A methionine on one of the target's helices lies in the middle of this binding site, offering a flexible, nonpolar side chain for a binder to gather around. More hydrophobic residues adjoin it, with charged residues and a long C-terminal loop at the margins. The target is a bacterial winged helix-turn-helix transcriptional regulator, and the binder is a nanobody. All structures and outcomes here are computed, and none has been confirmed by experiment.

Target sequence: MNQLFEALAHPTRREILELLKKGSATAGQIADRFDVSKPTMSAHFAKLRDAGLIHADKQGTSIVYSLNLSLLEEVLMAFMGRMGIAPEEKVGP

Starting nanobody: QWQLVESGGGLVQAGGSLRLSCTASGFSVSDYIQGWYRQTAGNEREWVAFIGAVGNTPYADSVKGRFTISRDNAKNTVYLQMNSLKPEDTAVYYCATIKITLESPIIINTYWGQGTPVTVSS

Modelled complex:
């Protein structure tokens, strides 16, 4: 549980998840969307993967990432159920 | 324009059953988290159940085993089947659609119906 919230805490990782809501993408396709070093992007992918929020599929020399929507929804629903309701509110910085 | 319309509330004896309906327009109920909340006089709205876009259905502890959330995508409708009703379940029940944007910051937009009252008499 703490690993899941830690994975969601960084704005770059949330942007990666938003991109993956639209469909799977290769590591290179995702990295091209950000002005961040290769090692920094790999660290973001690792945190998301280790939390279970993304799945990695190796296709030759490429890694294709996809969103674990089931886990993402489960975490967010548990958070919202525990916190009650906040219509049209921002959650987290 | 997004709209949610609840129906099916009313008066029922303790131990009875009701099914609430929530029909959506302007969007598909299969695309977002749908939920039911309830509110008693003088209190904040209390979460009852969610159904996720992928079909997960978490429930509040107070209703587990008695209430079932479901949806019919062809009718664009979400249901709450309420069984073994208790006087404590008396409330106005609200359908909700929850849109989550995972950017910086995380944004949760909740769209509400107008509510349907449920009274459970002892």
């Amino acid at each position: 549980m703490n690993q899941l919230f830690e994975a969601l805490a960084h704005p770059t990782r949330r942007e990666i998840l938003e991109l993956l809501k639209k469909g799977s993408a290769t590591a290179g396709q995702i990295a091209d969307r950000f002005d961040v070093s290769k090692p920094t992007m790999s660290a973001h992918f690792a945190k998301l993967r280790d939390a279970g929020l993304i799945h990695a599929d190796k296709q030759g020399t490429s890694i294709v990432y996809s969103l674990n929507l089931s886990l993402l929804e489960e975490v967010l629903m548990a958070f919202m159920g525990r916190m009650g309701i906040a219509p049209e509110e921002k959650v987290g910085p | 324009q997004w709209q949610l319309v609840e129906s099916g509330g009313g008066l029922v004896q303790a131990g009875g059953s009701l099914r609430l309906s929530c029909t959506a327009s302007g969007f598909s109920v299969s695309d977002y988290i749908q939920g039911w909340y309830r509110q008693t006089a003088g209190n904040e709205r209390e979460w009852v159940a969610f159904i996720g876009a992928v079909g997960n259905t978490p429930y509040a502890d107070s209703v587990k085993g008695r209430f079932t959330i479901s949806r019919d995508n062809a009718k664009n409708t979400v249901y709450l089947q309420m069984n073994s009703l208790k006087p404590e379940d008396t409330a106005v029940y609200y359908c909700a659609t929850i849109k989550i944007t995972l950017e910086s910051p995380i944004i949760i937009n909740t769209y509400w119906g107008q509510g349907t009252p449920v009274t459970v008499s002892s």

Numbering runs sequentially along each chain and follows no antibody scheme. Residues belong to the nanobody unless marked as the target's.

The central methionine is target M80, met at the start by F50 of CDR2 and by I98 and I108 of CDR3. CDR1 and CDR2 cover target E73 and M77, while CDR3 reaches the helix carrying target R14, L17 and E18. Each variant is made from the running best and compared with it, beginning with the starting nanobody.

## Variant 1: S104T

S104T, in CDR3, leaves predicted affinity about the same. Serine and threonine both carry a hydroxyl, and each hydrogen bonds to target R14. The extra methyl group seems to add little, and serine stays.

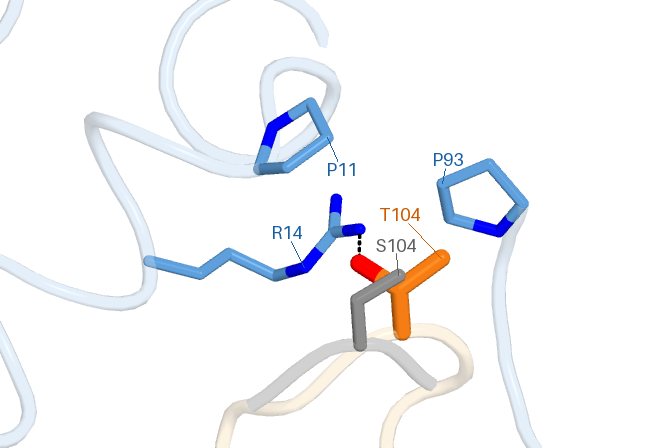
S104T near target P11, R14 and P93, with the old side chain gray, the new one orange and target residues blue. Here and below, any dashes link polar atoms that lie close in one sampled model; only those that persist from model to model count as bonds in the text.

## Variant 2: L102R and P105Y

With L102R and P105Y in CDR3, the design ranks far lower. In the running best, L102 nestles against target L17, E18 and L72, and P105 rests on target K90. The variant cannot be placed reliably on the target, so its contacts are unknown. A charge pushed between the target's leucines is a plausible cause, but replacing proline could also disturb the loop. Neither edit is kept.

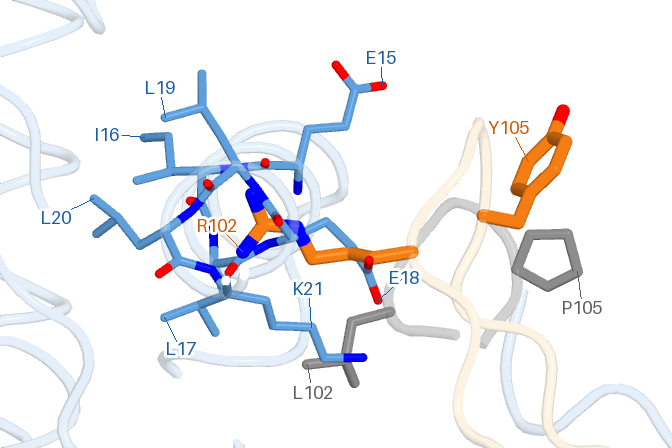
L102R and P105Y laid onto the earlier design's pose, beside target residues E15 through K21.

## Variant 3: A53R

The CDR2 edit A53R makes no appreciable difference to the ranking. The backbone hydrogen bond to target E73 persists, and arginine adds packing against target L69 and E73. Although opposite charges are now neighbours, no salt bridge appears. Alanine is retained.

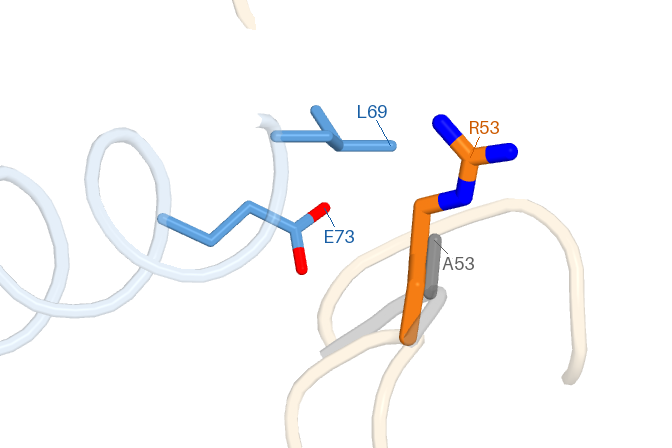
A53R beside target L69 and E73.

## Variant 4: I33F

Predicted affinity is essentially unchanged by I33F in CDR1. Isoleucine touches target E73 and M77, and the larger ring also reaches target L76 and M80. Elsewhere, Y37 gains a hydrogen bond to the backbone of target I85, but W47 leaves target G81 and the hydrogen bonds to target K21 and R14 from I100 and S104 disappear. Gains and losses may cancel, and I33 stays.

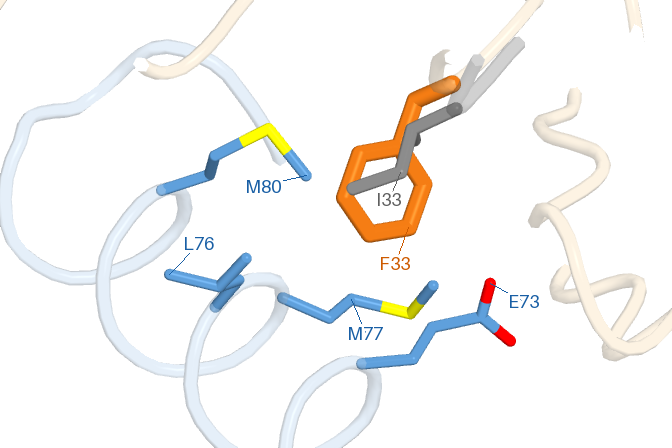
I33F with target E73, L76, M77 and M80.

## Variant 5: V54R and I100K

Pairing V54R in CDR2 with I100K in CDR3 gives far lower predicted affinity. Beforehand, V54 lies against target L69 and S70, and I100 against target L76. Both edits put long, charged side chains where short, nonpolar ones meet leucine, which probably suits the surface poorly. No trustworthy pose emerges, and either edit could be responsible. Both are dropped.

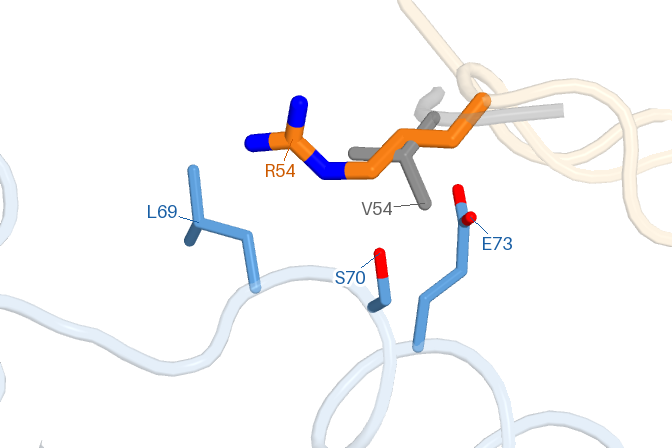
V54R near target L69, S70 and E73.

## Variant 6: T110Y

T110Y, late in CDR3, ranks higher. Threonine contacts target P87, whereas tyrosine spans target A86 and P87. The framework also engages this loop: E44 meets target I85, and W47 both touches target G84 and forms a backbone-to-backbone hydrogen bond with it. Aromatic rings sit well against proline, and this one may help settle the loop against the nanobody. Y110 enters the running best.

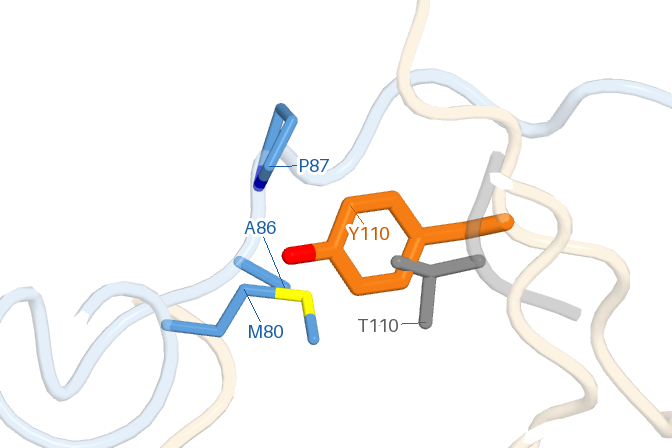
T110Y with target M80, A86 and P87.

## Variant 7: S104E

The CDR3 edit S104E ranks level with the running best. A salt bridge to target R14 replaces serine's hydrogen bond. Charged groups must shed some water to pair, which may offset their attraction here. The edit is not carried into the next variant.

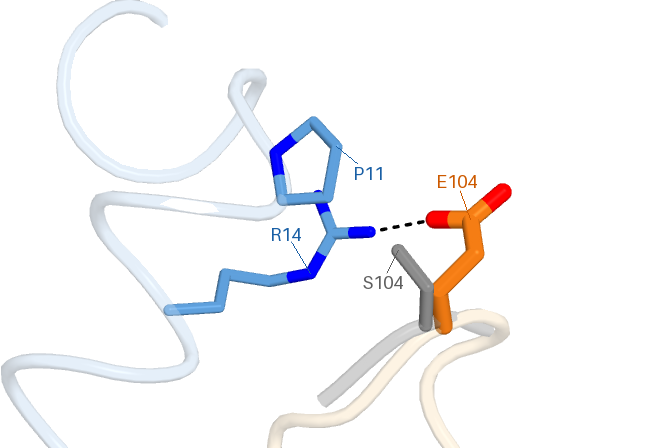
S104E beside target P11 and R14.

## Variant 8: I100F and Y110I

Together, I100F and Y110I in CDR3 lower predicted affinity. Position 100 keeps its backbone hydrogen bond to target K21 and its contact with target L76, but trades target M80 for L72. Isoleucine at 110 gives up target A86 and P87 and only grazes target K90, while framework contacts with target G84, I85 and A86 are lost. This looks like a reversal of variant 6, although I100F may contribute. I100 and Y110 remain.

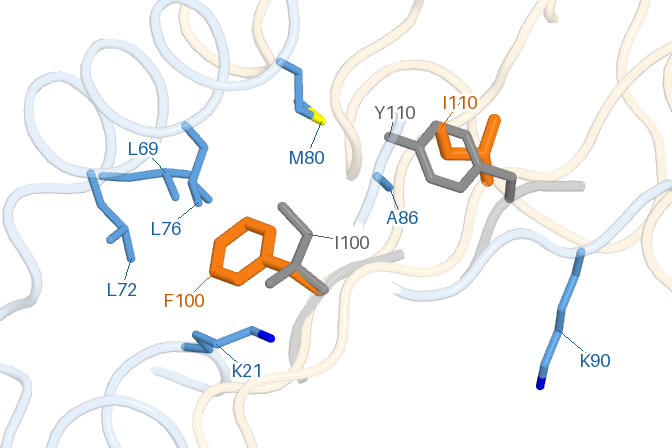
I100F and Y110I with target K21, L72, L76, M80, A86 and K90.

## Variant 9: A53T and P58L

Predicted affinity is higher with A53T and P58L, both in CDR2. Threonine keeps the backbone hydrogen bond to target E73 and adds packing and a side-chain hydrogen bond, though V54 loses its own backbone bond to that glutamate. Leucine retains proline's contact with target M77 and extends to target A78. A hydroxyl suits the carboxylate and leucine suits the nonpolar helix face, so either could explain the gain. Both are carried forward.

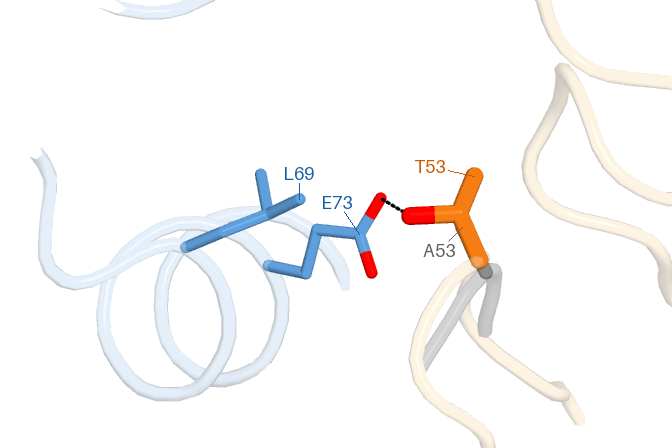
A53T beside target L69 and E73.

## Variant 10: L58T and L102D

L58T in CDR2 and L102D in CDR3 send the design far lower in the ranking. In the running best, L58 covers target M77 and A78, and L102 sits among target R14, L17, E18, L72 and L76. The variant has no dependable pose. Aspartate would bring negative charge next to the target's leucines and E18, while threonine would offer less nonpolar surface. Their effects cannot be separated, and both leucines stay.

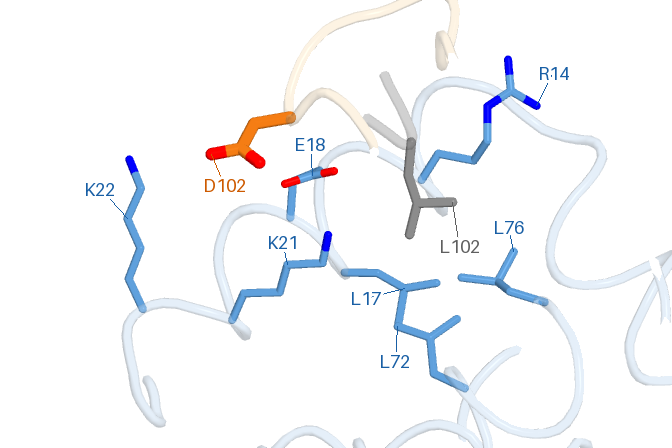
L102D laid onto the earlier design's pose, among target R14, L17, E18, L72 and L76.

## Variant 11: I98R and I108F

The CDR3 pair I98R and I108F ranks lower. Both isoleucines contact target M80, as do their replacements. F108 also reaches target L76, F79, E89 and V91 and bonds to the backbone of target E89, while I33 picks up target M80. These richer contacts do not explain the decline, though holding arginine's charge beside methionine may carry a cost. The pair is discarded.

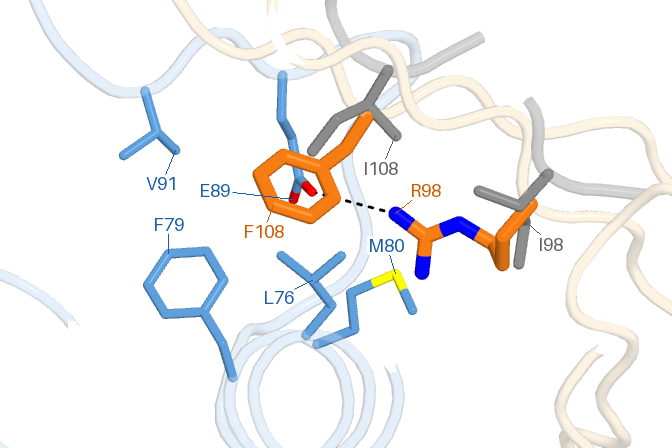
I98R and I108F with target L76, F79, M80, E89 and V91.

## Variant 12: F50A

Predicted affinity is lower after F50A in CDR2. Phenylalanine bridges target M77 and M80, whereas alanine reaches only the former, and S104 also loses its hydrogen bond to target R14. Methionine packs favorably against aromatic rings, so removing the ring probably leaves this patch poorly covered. F50 is retained.

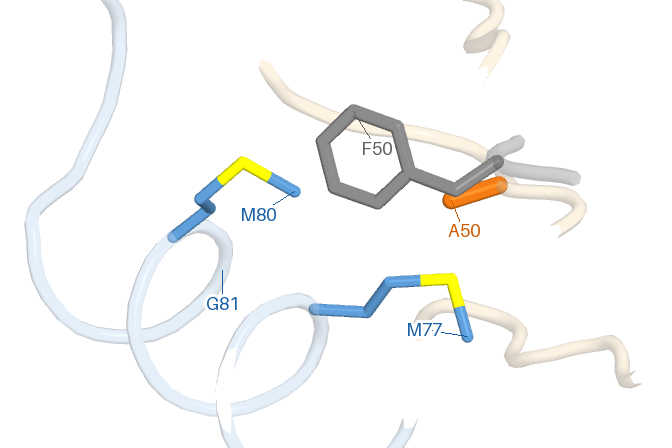
F50A with target M77, M80 and G81.

## Variant 13: G52F and N56S

A variant carrying G52F and N56S in CDR2 ranks far lower. G52 lies just within reach of target E73 and M77, and N56 hydrogen bonds to the backbone of target S70. After the edits, the nanobody's placement is uncertain. There may be no room for a ring at 52, or serine may be too short to replace asparagine. Neither edit survives.

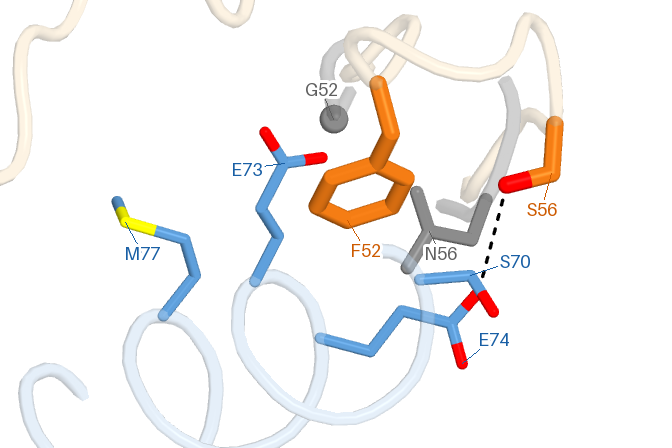
G52F and N56S near target S70, E73, E74 and M77.

## Variant 14: N109D

N109D, in CDR3, leaves the ranking about where it is. Asparagine merely brushes target V91, while aspartate lies against target K90 and forms a salt bridge. An ion pair with a loop that is probably mobile and well solvated may be worth little. The running best is unchanged.

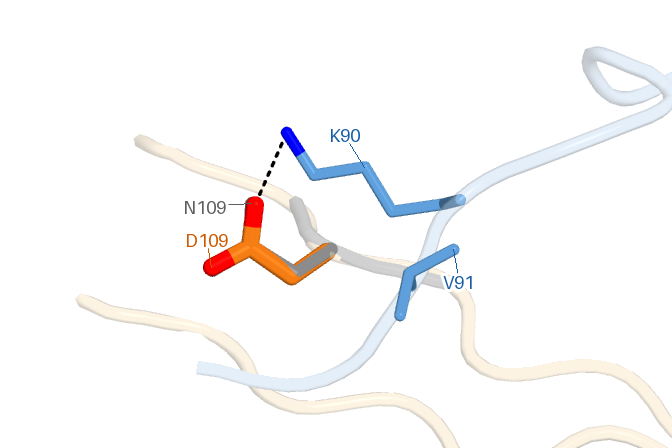
N109D beside target K90 and V91.

## Variant 15: N109I

At the same position, N109I gives about the same predicted affinity as the running best. Isoleucine makes fuller contact with target V91, and framework residues Q39 and R45 engage target E88. Neither charge nor hydrophobic packing helps at 109, suggesting a peripheral position. Asparagine stays.

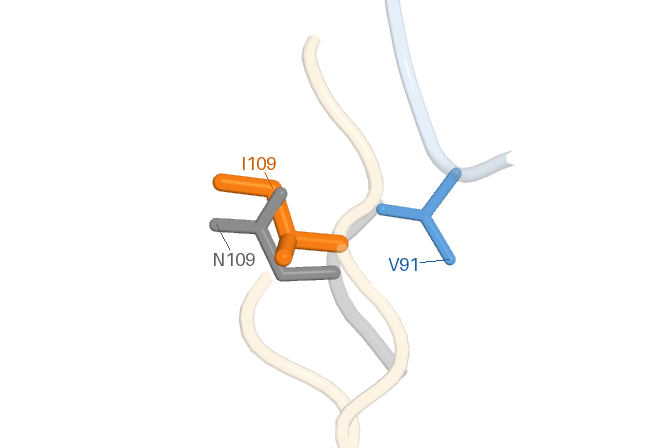
N109I beside target V91.

## Variant 16: F50I and Y111R

Combining F50I in CDR2 with Y111R in CDR3 makes predicted affinity far lower. Like alanine, isoleucine at 50 keeps target M77 but misses target M80. Y111 rests on target V91, whereas arginine only skims target K90. Losing aromatic packing in both places may account for the size of the drop, but the share of each edit is unknown. Both are rejected.

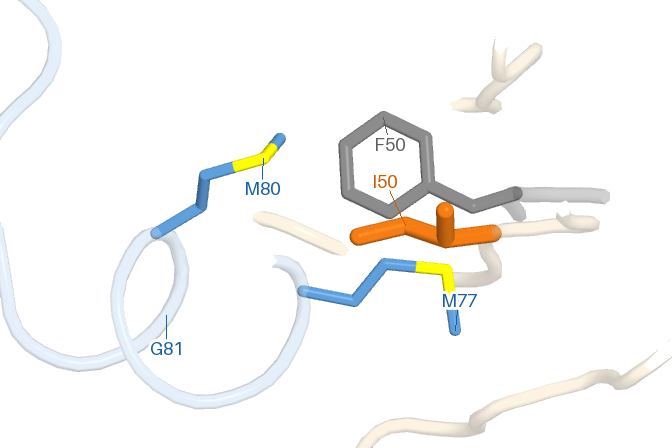
F50I with target M77, M80 and G81.

## Variant 17: L102Q

On its own, the CDR3 edit L102Q ranks far lower. Leucine fits against target L17, L72 and L76, with its backbone hydrogen bonded to target R14 and E18. Glutamine yields no reliable pose. Because it is uncharged and not much larger, polarity is the likely problem, a reading that also fits the variants with arginine and aspartate here. L102 is kept.

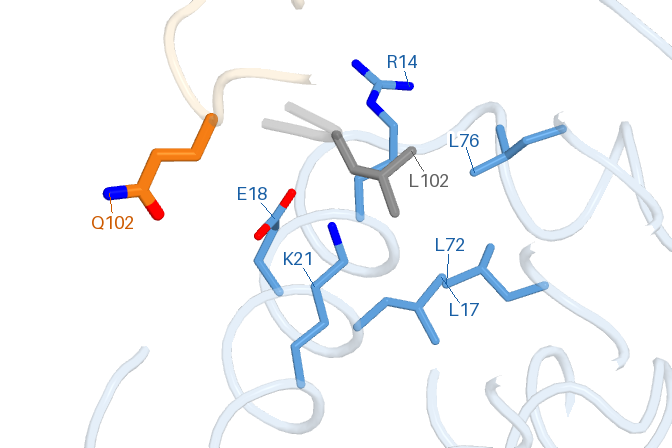
L102Q laid onto the earlier design's pose, among target R14, L17, E18, K21, L72 and L76.

## Variant 18: E103G and S104E

With E103G and S104E in CDR3, the design ranks higher. E103 has only glancing contact with target R14 and E18 in the running best, while glycine makes a backbone hydrogen bond to target R14. E104 replaces serine's hydrogen bond with a salt bridge to that arginine and touches target P11, although L102 loses target L76.

S104E alone makes no difference in an earlier background, so the gain may depend on glycine or on the combination. Glycine could let the loop turn more easily, and it removes a negative charge near target E18. Both edits are kept.

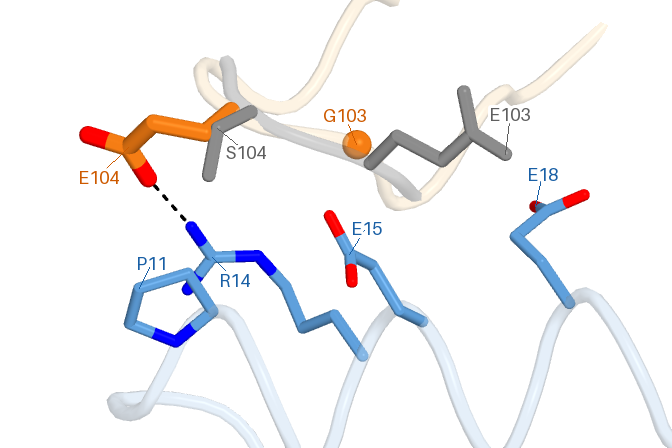
E103G and S104E with target P11, R14, E15 and E18.

## The overall best and the target's preferences

Variant 18 is the overall best and ranks far higher than the start. It carries A53T, P58L, E103G, S104E and T110Y, and its interface is predicted with confidence.

Final nanobody: QWQLVESGGGLVQAGGSLRLSCTASGFSVSDYIQGWYRQTAGNEREWVAFIGTVGNTLYADSVKGRFTISRDNAKNTVYLQMNSLKPEDTAVYYCATIKITLGEPIIINYYWGQGTPVTVSS

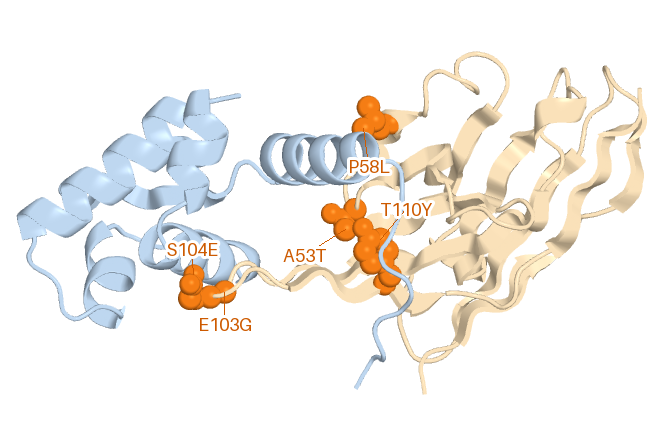
The whole final complex, with the target pale blue, the nanobody pale orange and side chains that differ from the start as orange spheres.

The predictions favor a hydrophobic centre. The clearest cases are leucine at 102, facing target L17 and L72, and phenylalanine at 50, spanning target M77 and M80. Isoleucines at 98, 100 and 108 and leucine at 58 extend this cover, although their support comes from paired edits. On the target's C-terminal loop, tyrosine at 110 is favored against A86 and P87, and tyrosine at 111 may serve similarly against target V91.

Around that centre, the favored designs match polar groups to particular partners: T53 to target E73, N56 to the backbone of target S70, and G103 with E104 to target R14. An added salt bridge or extra packing does not by itself ensure higher predicted affinity. Above all, the predictions argue against a polar residue at 102 and against losing the ring at 50. More tentatively, they disfavor bulk at 52 and positive charges at 54, 98, 100 and 111, where the target presents largely nonpolar surface.